Designing a nanobody against a desulfoferrodoxin iron-binding domain protein

The target is a desulfoferrodoxin ferrous iron-binding domain-containing protein from Thermodesulfobacteriota: MPRNERIQTNRRDFLKISVRGIFLTTVLQLGLPFPAAANAPKEILLTYDAAAKTLTVQITHSSSSPTFHYIEKVEIKKGGKTISTTDYKSQPDQATFSYVYPIEAAPGDVLEVKASCSILGSRTEKLTVNQ

The starting nanobody, numbered sequentially along its chain, is: QVQLQESGGGSVQAGGSLRLSCVASGSISLILEMDWYRQAPGKQRELVAGITIRGRTRYGDFVKGRFTISRDNAKNTVYLQMDSLKPEDTAVYYCAALVAITRYDSADYWGHGTQVTVSS

Modelled complex:
């Protein structure tokens, strides 16, 4: 079972929000349709440890409210077949966090991981297991 | 570049009802979540209710079924129906919105608040 033990308060700590760092991104997207997958995980990094038979899934998904806005589901496929589905009720950090899954895989196997946001959006990444 | 404007606050006797509204305006791409928070004098700000773009809701424990959040996505508006009001509900009520900025990034925006006063 992956670790997801942190419980964070469901608070927004600021009454004022600076959008300075976001301005350029917003301007670049004016007039363009926003994809239905908005607020997908920014990054998923996959590492397989053959000796431990574990897959580490590192997710970057920003949230100021990790108990309401979080990665709610991680689905793992091997060779196109779902081998693990884990549902979460929070995320352990406001930005970057990892889960470790016991997964049996051999060199050449393709592991596919989909992480889904509790509000909207998902991201899928693949790893081909090396020797 | 997103503004939130609350309305519907005011004074009411205990047991009464109020309906708060919050309209988002400006350069709005996609509002992922809209929330109500409140802050009474001498107390920390606390969540009252929240609703996502897909309609999933949450409530602070003190609500105990007395309040109902709803949203109209076409109007970028969130509502808070407050029934069975108690003097303990007296506070400034703030609207908040989580707005998508890019595919991966979002920002929180806050309204200026509206006073709710419940007298015995």
């Amino acid at each position: 079972m992956p670790r997801n033990e942190r419980i964070q308060t469901n608070r927004r700590d600021f009454l004022k929000i600076s959008v300075r760092g976001i301005f350029l991104t917003t301007v670049l997207q004016l007039g363009l349709p926003f994809p239905a997958a908005a607020n997908a995980p920014k990054e998923i990094l996959l590492t397989y440890d053959a000796a431990a038979k574990t897959l580490t899934v590192q997710i970057t998904h920003s949230s100021s409210s990790p108990t309401f806005h979080y990665i709610e589901k991680v689905e793992i496929k091997k060779g196109g077949k779902t081998i693990s589905t884990t549902d979460y009720k929070s995320q352990p950090d406001q930005a970057t966090f990892s889960y470790v899954y016991p997964i049996e895989a051999a060199p050449g196997d393709v592991l596919e991981v989909k992480a889904s946001c509790s509000i909207l959006g998902s991201r899928t990444e693949k790893l081909t297991v090396n020797q | 570049q997103v503004q939130l404007q609350e309305s519907g606050g005011g004074s009411v006797q205990a047991g009464g009802s109020l309906r708060l509204s919050c309209v988002a305006s400006g350069s709005i791409s996609l509002i992922l979540e809209m929330d109500w928070y409140r802050q009474a004098p001498g107390k920390q700000r606390e969540l009252v209710a929240g609703i996502t773009i897909r309609g999933r809701t949450r409530y602070g424990d003190f609500v105990k079924g007395r309040f109902t959040i709803s949203r109209d996505n076409a109007k970028n508006t969130v509502y808070l129906q407050m029934d069975s009001l108690k003097p303990e509900d007296t506070a400034v009520y703030y609207c908040a919105a989580l707005v998508a900025i890019t595919r991966y990034d979002s920002a929180d925006y806050w309204g200026h608040g509206t006073q709710v006063t419940v007298s015995s």

All structures and changes in binding described here are computed, not measured.

Problem. Does isoleucine in place of the binder's Leu32 reduce predicted affinity for the target?

Solution. Yes, predicted affinity falls relative to the starting design, which remains the baseline. Leu32, in CDR1, rests against target Asn39 and Ile119. The mutant has no reliable pose, but isoleucine branches closer to the backbone and may fit this spot poorly.

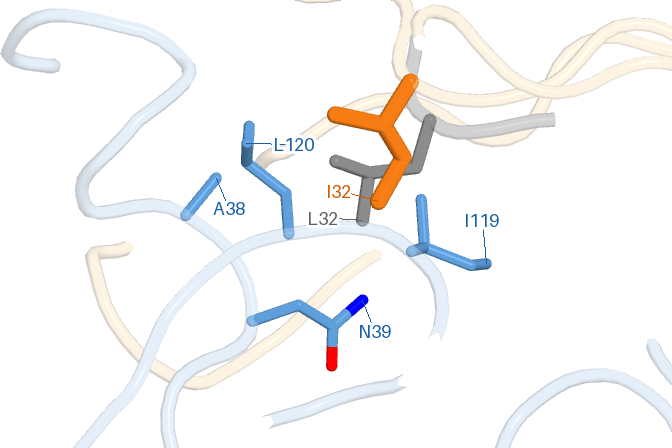
Isoleucine replacing binder Leu32 near target Asn39 and Ile119, with the old side chain gray, the new one orange and target residues blue. Dashes in these pictures mark polar contacts in a single prediction; the text follows the consensus of the predictions, so the two can differ.

Problem. Should we worry that alanine in place of Tyr104 might harm binding?

Solution. Yes, binding is predicted to worsen. This CDR3 tyrosine lies against target Ala40, Pro41 and Lys42 and hydrogen-bonds to Arg123. The mutant cannot be placed with confidence; alanine is probably too small to cover that surface.

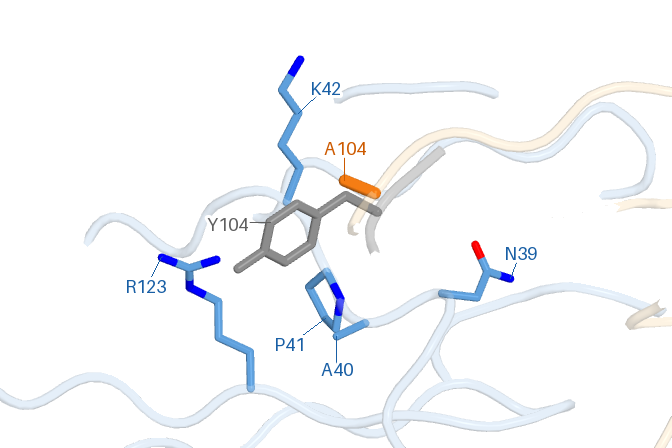
Alanine replacing Tyr104, overlaid on the earlier pose, near target Pro41, Lys42 and Arg123.

Problem. True or false: serine in place of Arg54 changes binding very little.

Solution. False; modelled binding deteriorates. Arg54, in CDR2, forms a salt bridge with target Glu72 and hydrogen-bonds to the backbone of Ser118 and Ile119. The short serine makes no lasting contact. The binder shifts and its Arg56 pairs with Glu72, apparently without making up the loss.

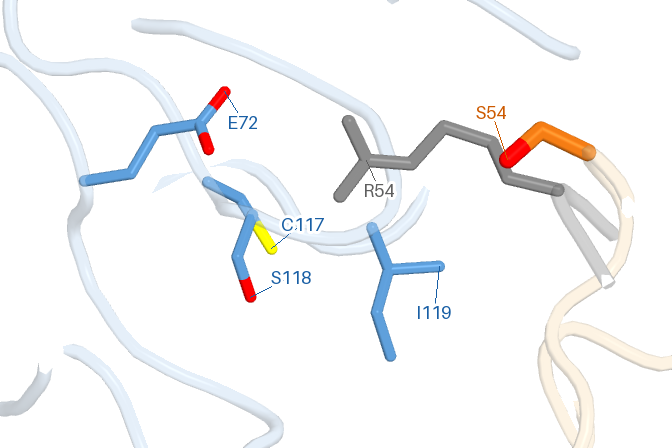
Serine replacing Arg54 near target Glu72, Ser118 and Ile119.

Problem. Does glutamate in place of Leu98 impair binding?

Solution. No, it improves predicted binding and enters the baseline. Leu98, in CDR3, only grazes target His69 and Ile119. Glutamate hydrogen-bonds to His69 and to both the side chain and backbone of Ser64, so an acceptor seems to suit this polar patch. As the pose moves, binder Leu30 meets target Phe34, while binder Arg103 and Tyr104 lose hydrogen bonds to target Ala40 and Arg123, respectively.

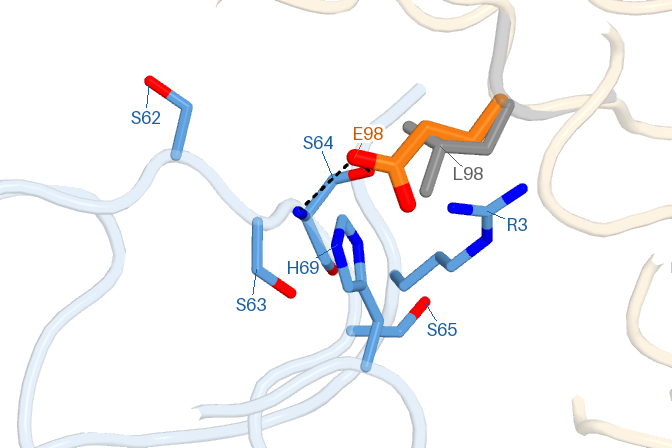
Glutamate replacing Leu98 near target Ser64 and His69.

Problem. Would a mutant with glycine in place of Arg58 bind less well than the baseline?

Solution. Yes, far less well in the prediction, and no trustworthy pose emerges. Arg58, in CDR2, leans on target Phe68, although it sits near the like charge of target Arg3. Losing that packing, and perhaps loosening the backbone, probably outweighs any relief from repulsion.

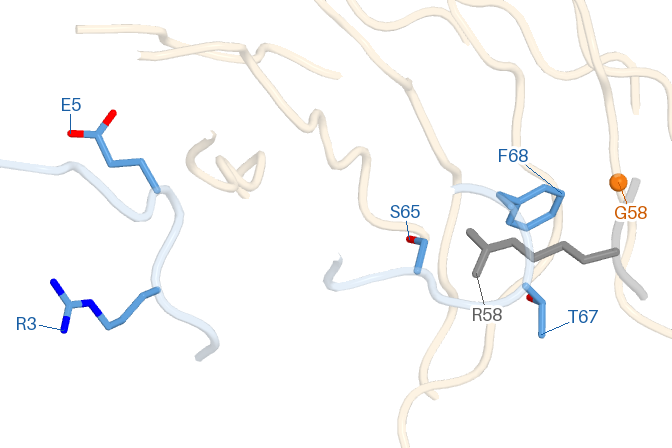
Glycine replacing Arg58 near target Arg3 and Phe68.

Problem. Does glutamine in place of Glu98 reduce predicted affinity?

Solution. Yes, predicted affinity decreases. Glutamine hydrogen-bonds to target Ser64, Ser65 and His69, and binder Arg103 regains its backbone bond to target Ala40. However, the bond to the Ser64 backbone disappears, suggesting that the charged carboxylate holds this loop better than a neutral amide.

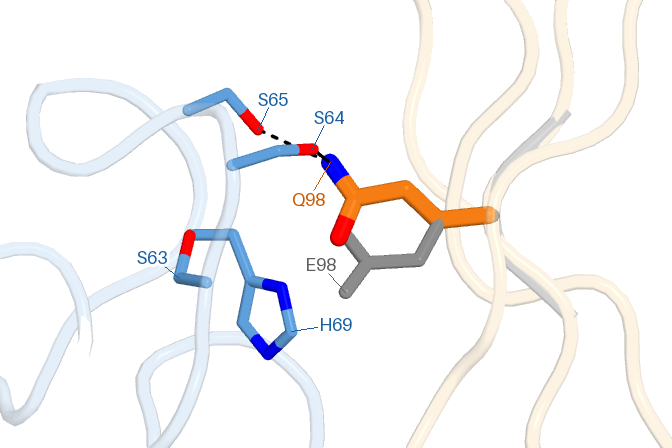
Glutamine replacing Glu98 near target Ser64, Ser65 and His69.

Problem. Is there reason to fear that threonine in place of Glu33 might spoil binding?

Solution. No, it is expected to enhance binding, and the baseline now carries Thr33 with Glu98. Glu33, in CDR1, has a salt bridge to target Arg3, a hydrogen bond to Ser65 and contact with Phe68. In the shifted pose, threonine keeps only the Phe68 contact. These contacts do not explain the gain, though a small neutral residue may be easier to bury beside the ring.

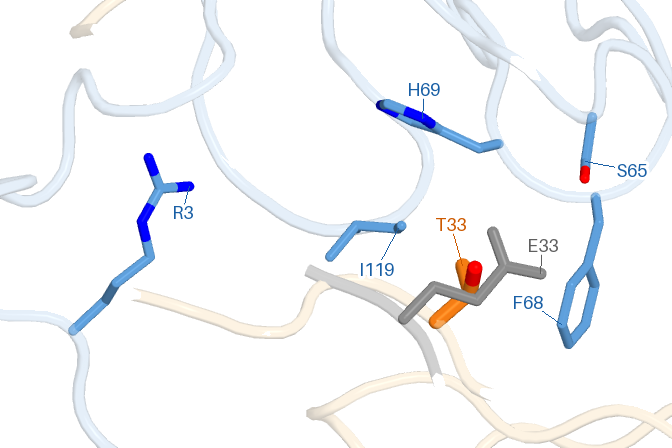
Threonine replacing Glu33 near target Arg3, Ser65 and Phe68.

Problem. True or false: arginine in place of Ile101 changes binding very little.

Solution. True, by prediction, so the baseline keeps Ile101. This CDR3 residue just brushes target Phe34, and arginine finds no stable partner. The pose adjusts, bringing binder Arg54 against target Leu120 and binder Asp35 near the like-charged target Glu5. Position 101 seems peripheral.

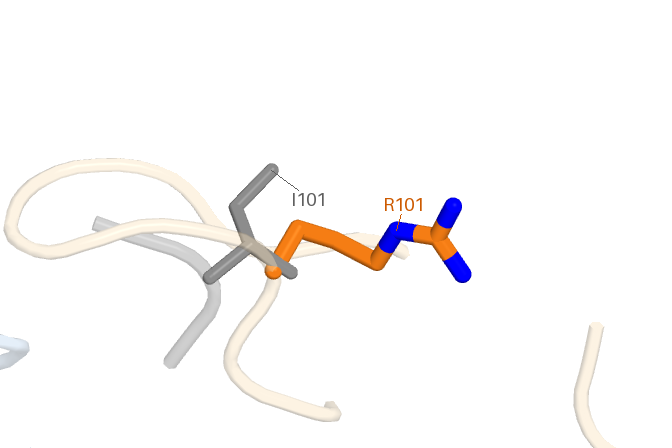
Arginine replacing Ile101, with no target residue close enough to draw.

Problem. Does methionine in place of Gly50 impair binding?

Solution. No; predicted binding is left intact, and Gly50 stays. Methionine turns this CDR2 position's faint contact with target Phe68 into real packing. Binder Tyr104 also gains contact with target Ala40, but Glu98 stops packing against target Ser64, so the effects may cancel.

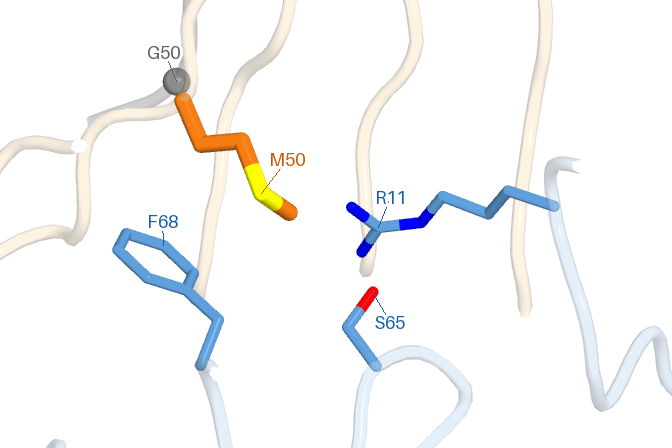
Methionine replacing Gly50 near target Phe68.

Problem. Would a mutant with leucine in place of Glu98 bind less well than the baseline?

Solution. Yes, it is predicted to bind much less well. Leucine touches target His69 but cannot supply glutamate's hydrogen bonds to that residue and Ser64. In the altered pose, binder Thr33 reaches target Ile119, while Arg56 lets go of target Phe68 and Ser118. Glu98 may therefore help seat CDR2 as well.

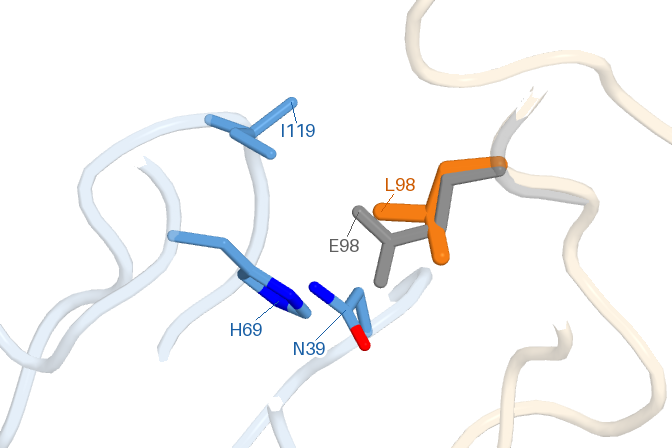
Leucine replacing Glu98 near target His69.

Problem. Does valine in place of Thr52 reduce predicted affinity?

Solution. No, computed affinity holds steady, and Thr52 is retained. Both side chains at this CDR2 position nestle against target Phe68 and Ile119. They are nearly the same shape, so fit appears to matter more than the hydroxyl.

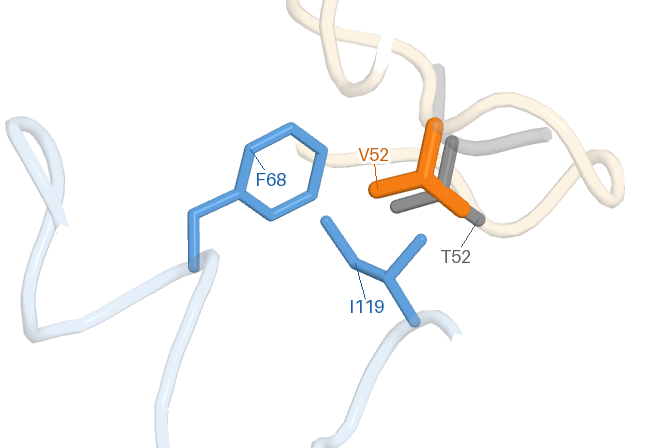
Valine replacing Thr52 near target Phe68 and Ile119.

Problem. Should we worry that leucine in place of Tyr104 might harm binding?

Solution. Yes, modelled binding weakens. Tyrosine covers target Pro41 and Lys42, whereas leucine reaches only Lys42. Binder Asp105 gains a salt bridge to Lys42, but Arg56 loses its hydrogen bond to target Ser118 and Glu98 its packing on target Ser64. Together with the alanine mutant, this suggests a need for a broad ring.

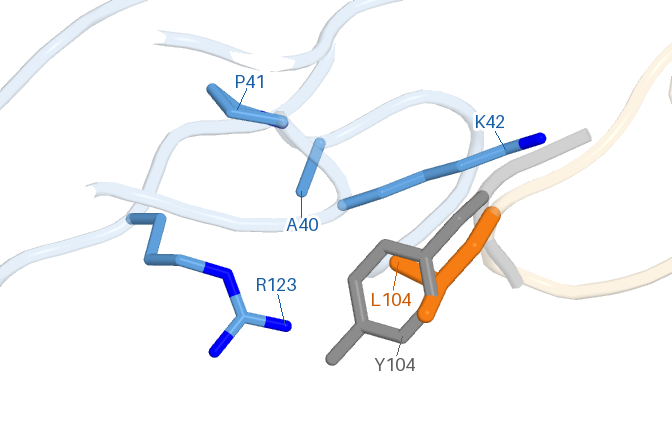
Leucine replacing Tyr104 near target Pro41 and Lys42.

Problem. True or false: with Thr33 now in the baseline, glutamine in place of Glu98 changes binding very little.

Solution. False; predicted binding deteriorates sharply. Glutamine hydrogen-bonds to target Ser65 and His69 but gives up all of glutamate's contacts with Ser63 and Ser64. Binder Arg103 gains target Ala37, and Tyr104 gains target Ala40 and Arg123, seemingly without compensating. Again, the grip on Ser64 looks important.

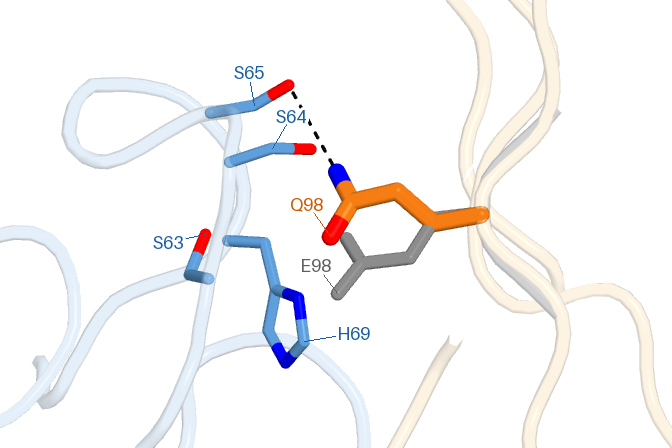
Glutamine replacing Glu98 in the Thr33 design, near target Ser64, Ser65 and His69.

Problem. Does serine in place of Thr102 impair binding?

Solution. No; computed binding is essentially unchanged, and Thr102 stays. This CDR3 threonine hardly meets target Phe34 and serine has no persistent contact, so there is probably little to lose. Binder Arg54 trades its backbone hydrogen bond with target Ile119 for packing against it.

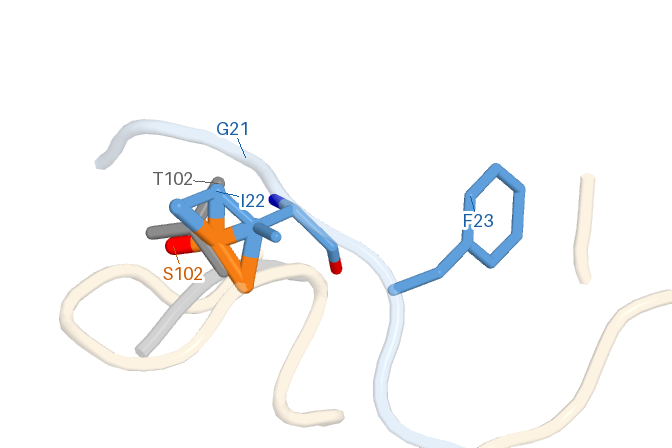
Serine replacing Thr102 near target Gly21, Ile22 and Phe23.

Problem. Would a mutant with valine in place of Ala100 bind less well than the baseline?

Solution. No, it is predicted to bind better and becomes the baseline. Both residues only skim target Phe34, so direct contact does not explain the gain. Valine may steady CDR3. Binder Tyr104 gains contact with target Ala40 in the new pose, but that also happens in the Met50, Val52 and Ser102 mutants without benefit.

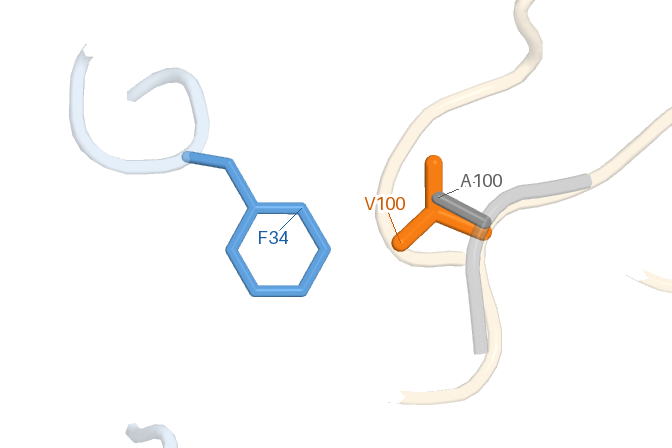
Valine replacing Ala100 near target Phe34.

The best design overall carries Thr33, Glu98 and Val100, has a confidently modelled interface, and is predicted to bind far better than the start: QVQLQESGGGSVQAGGSLRLSCVASGSISLILTMDWYRQAPGKQRELVAGITIRGRTRYGDFVKGRFTISRDNAKNTVYLQMDSLKPEDTAVYYCAAEVVITRYDSADYWGHGTQVTVSS

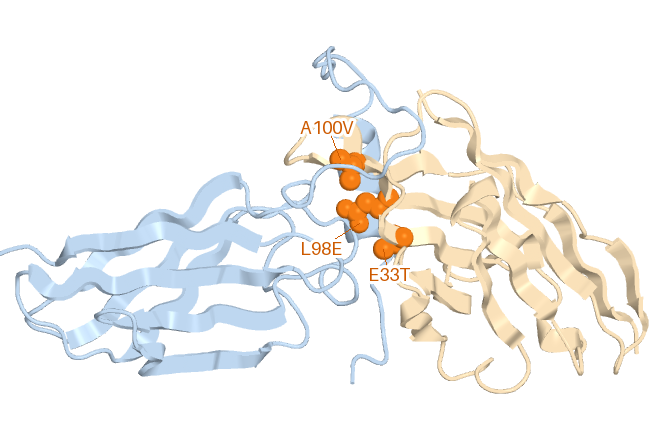
The final complex, with the target pale blue, the binder pale orange and the changed side chains as orange spheres.

For this target, the predictions favor glutamate at binder position 98, hydrogen-bonded to target Ser64 and His69. Around target Phe68 and Ile119, they favor leucine at 32, threonine at 33, threonine or valine at 52, and long arginines at 54 and 58. In the final model, Arg54 bonds to the target's Ile119 backbone, Arg58 pairs with target Glu5, and the untested Arg56 holds target Phe68 and Ser118. Tyrosine is preferred at 104, lying across target Ala40 to Lys42, and valine is preferred to alanine at 100. Positions 50, 101 and 102 tolerate the changes tried.

The predictions argue against glutamine or leucine at 98, isoleucine at 32, glutamate at 33, and trimming the large side chains at 54, 58 or 104.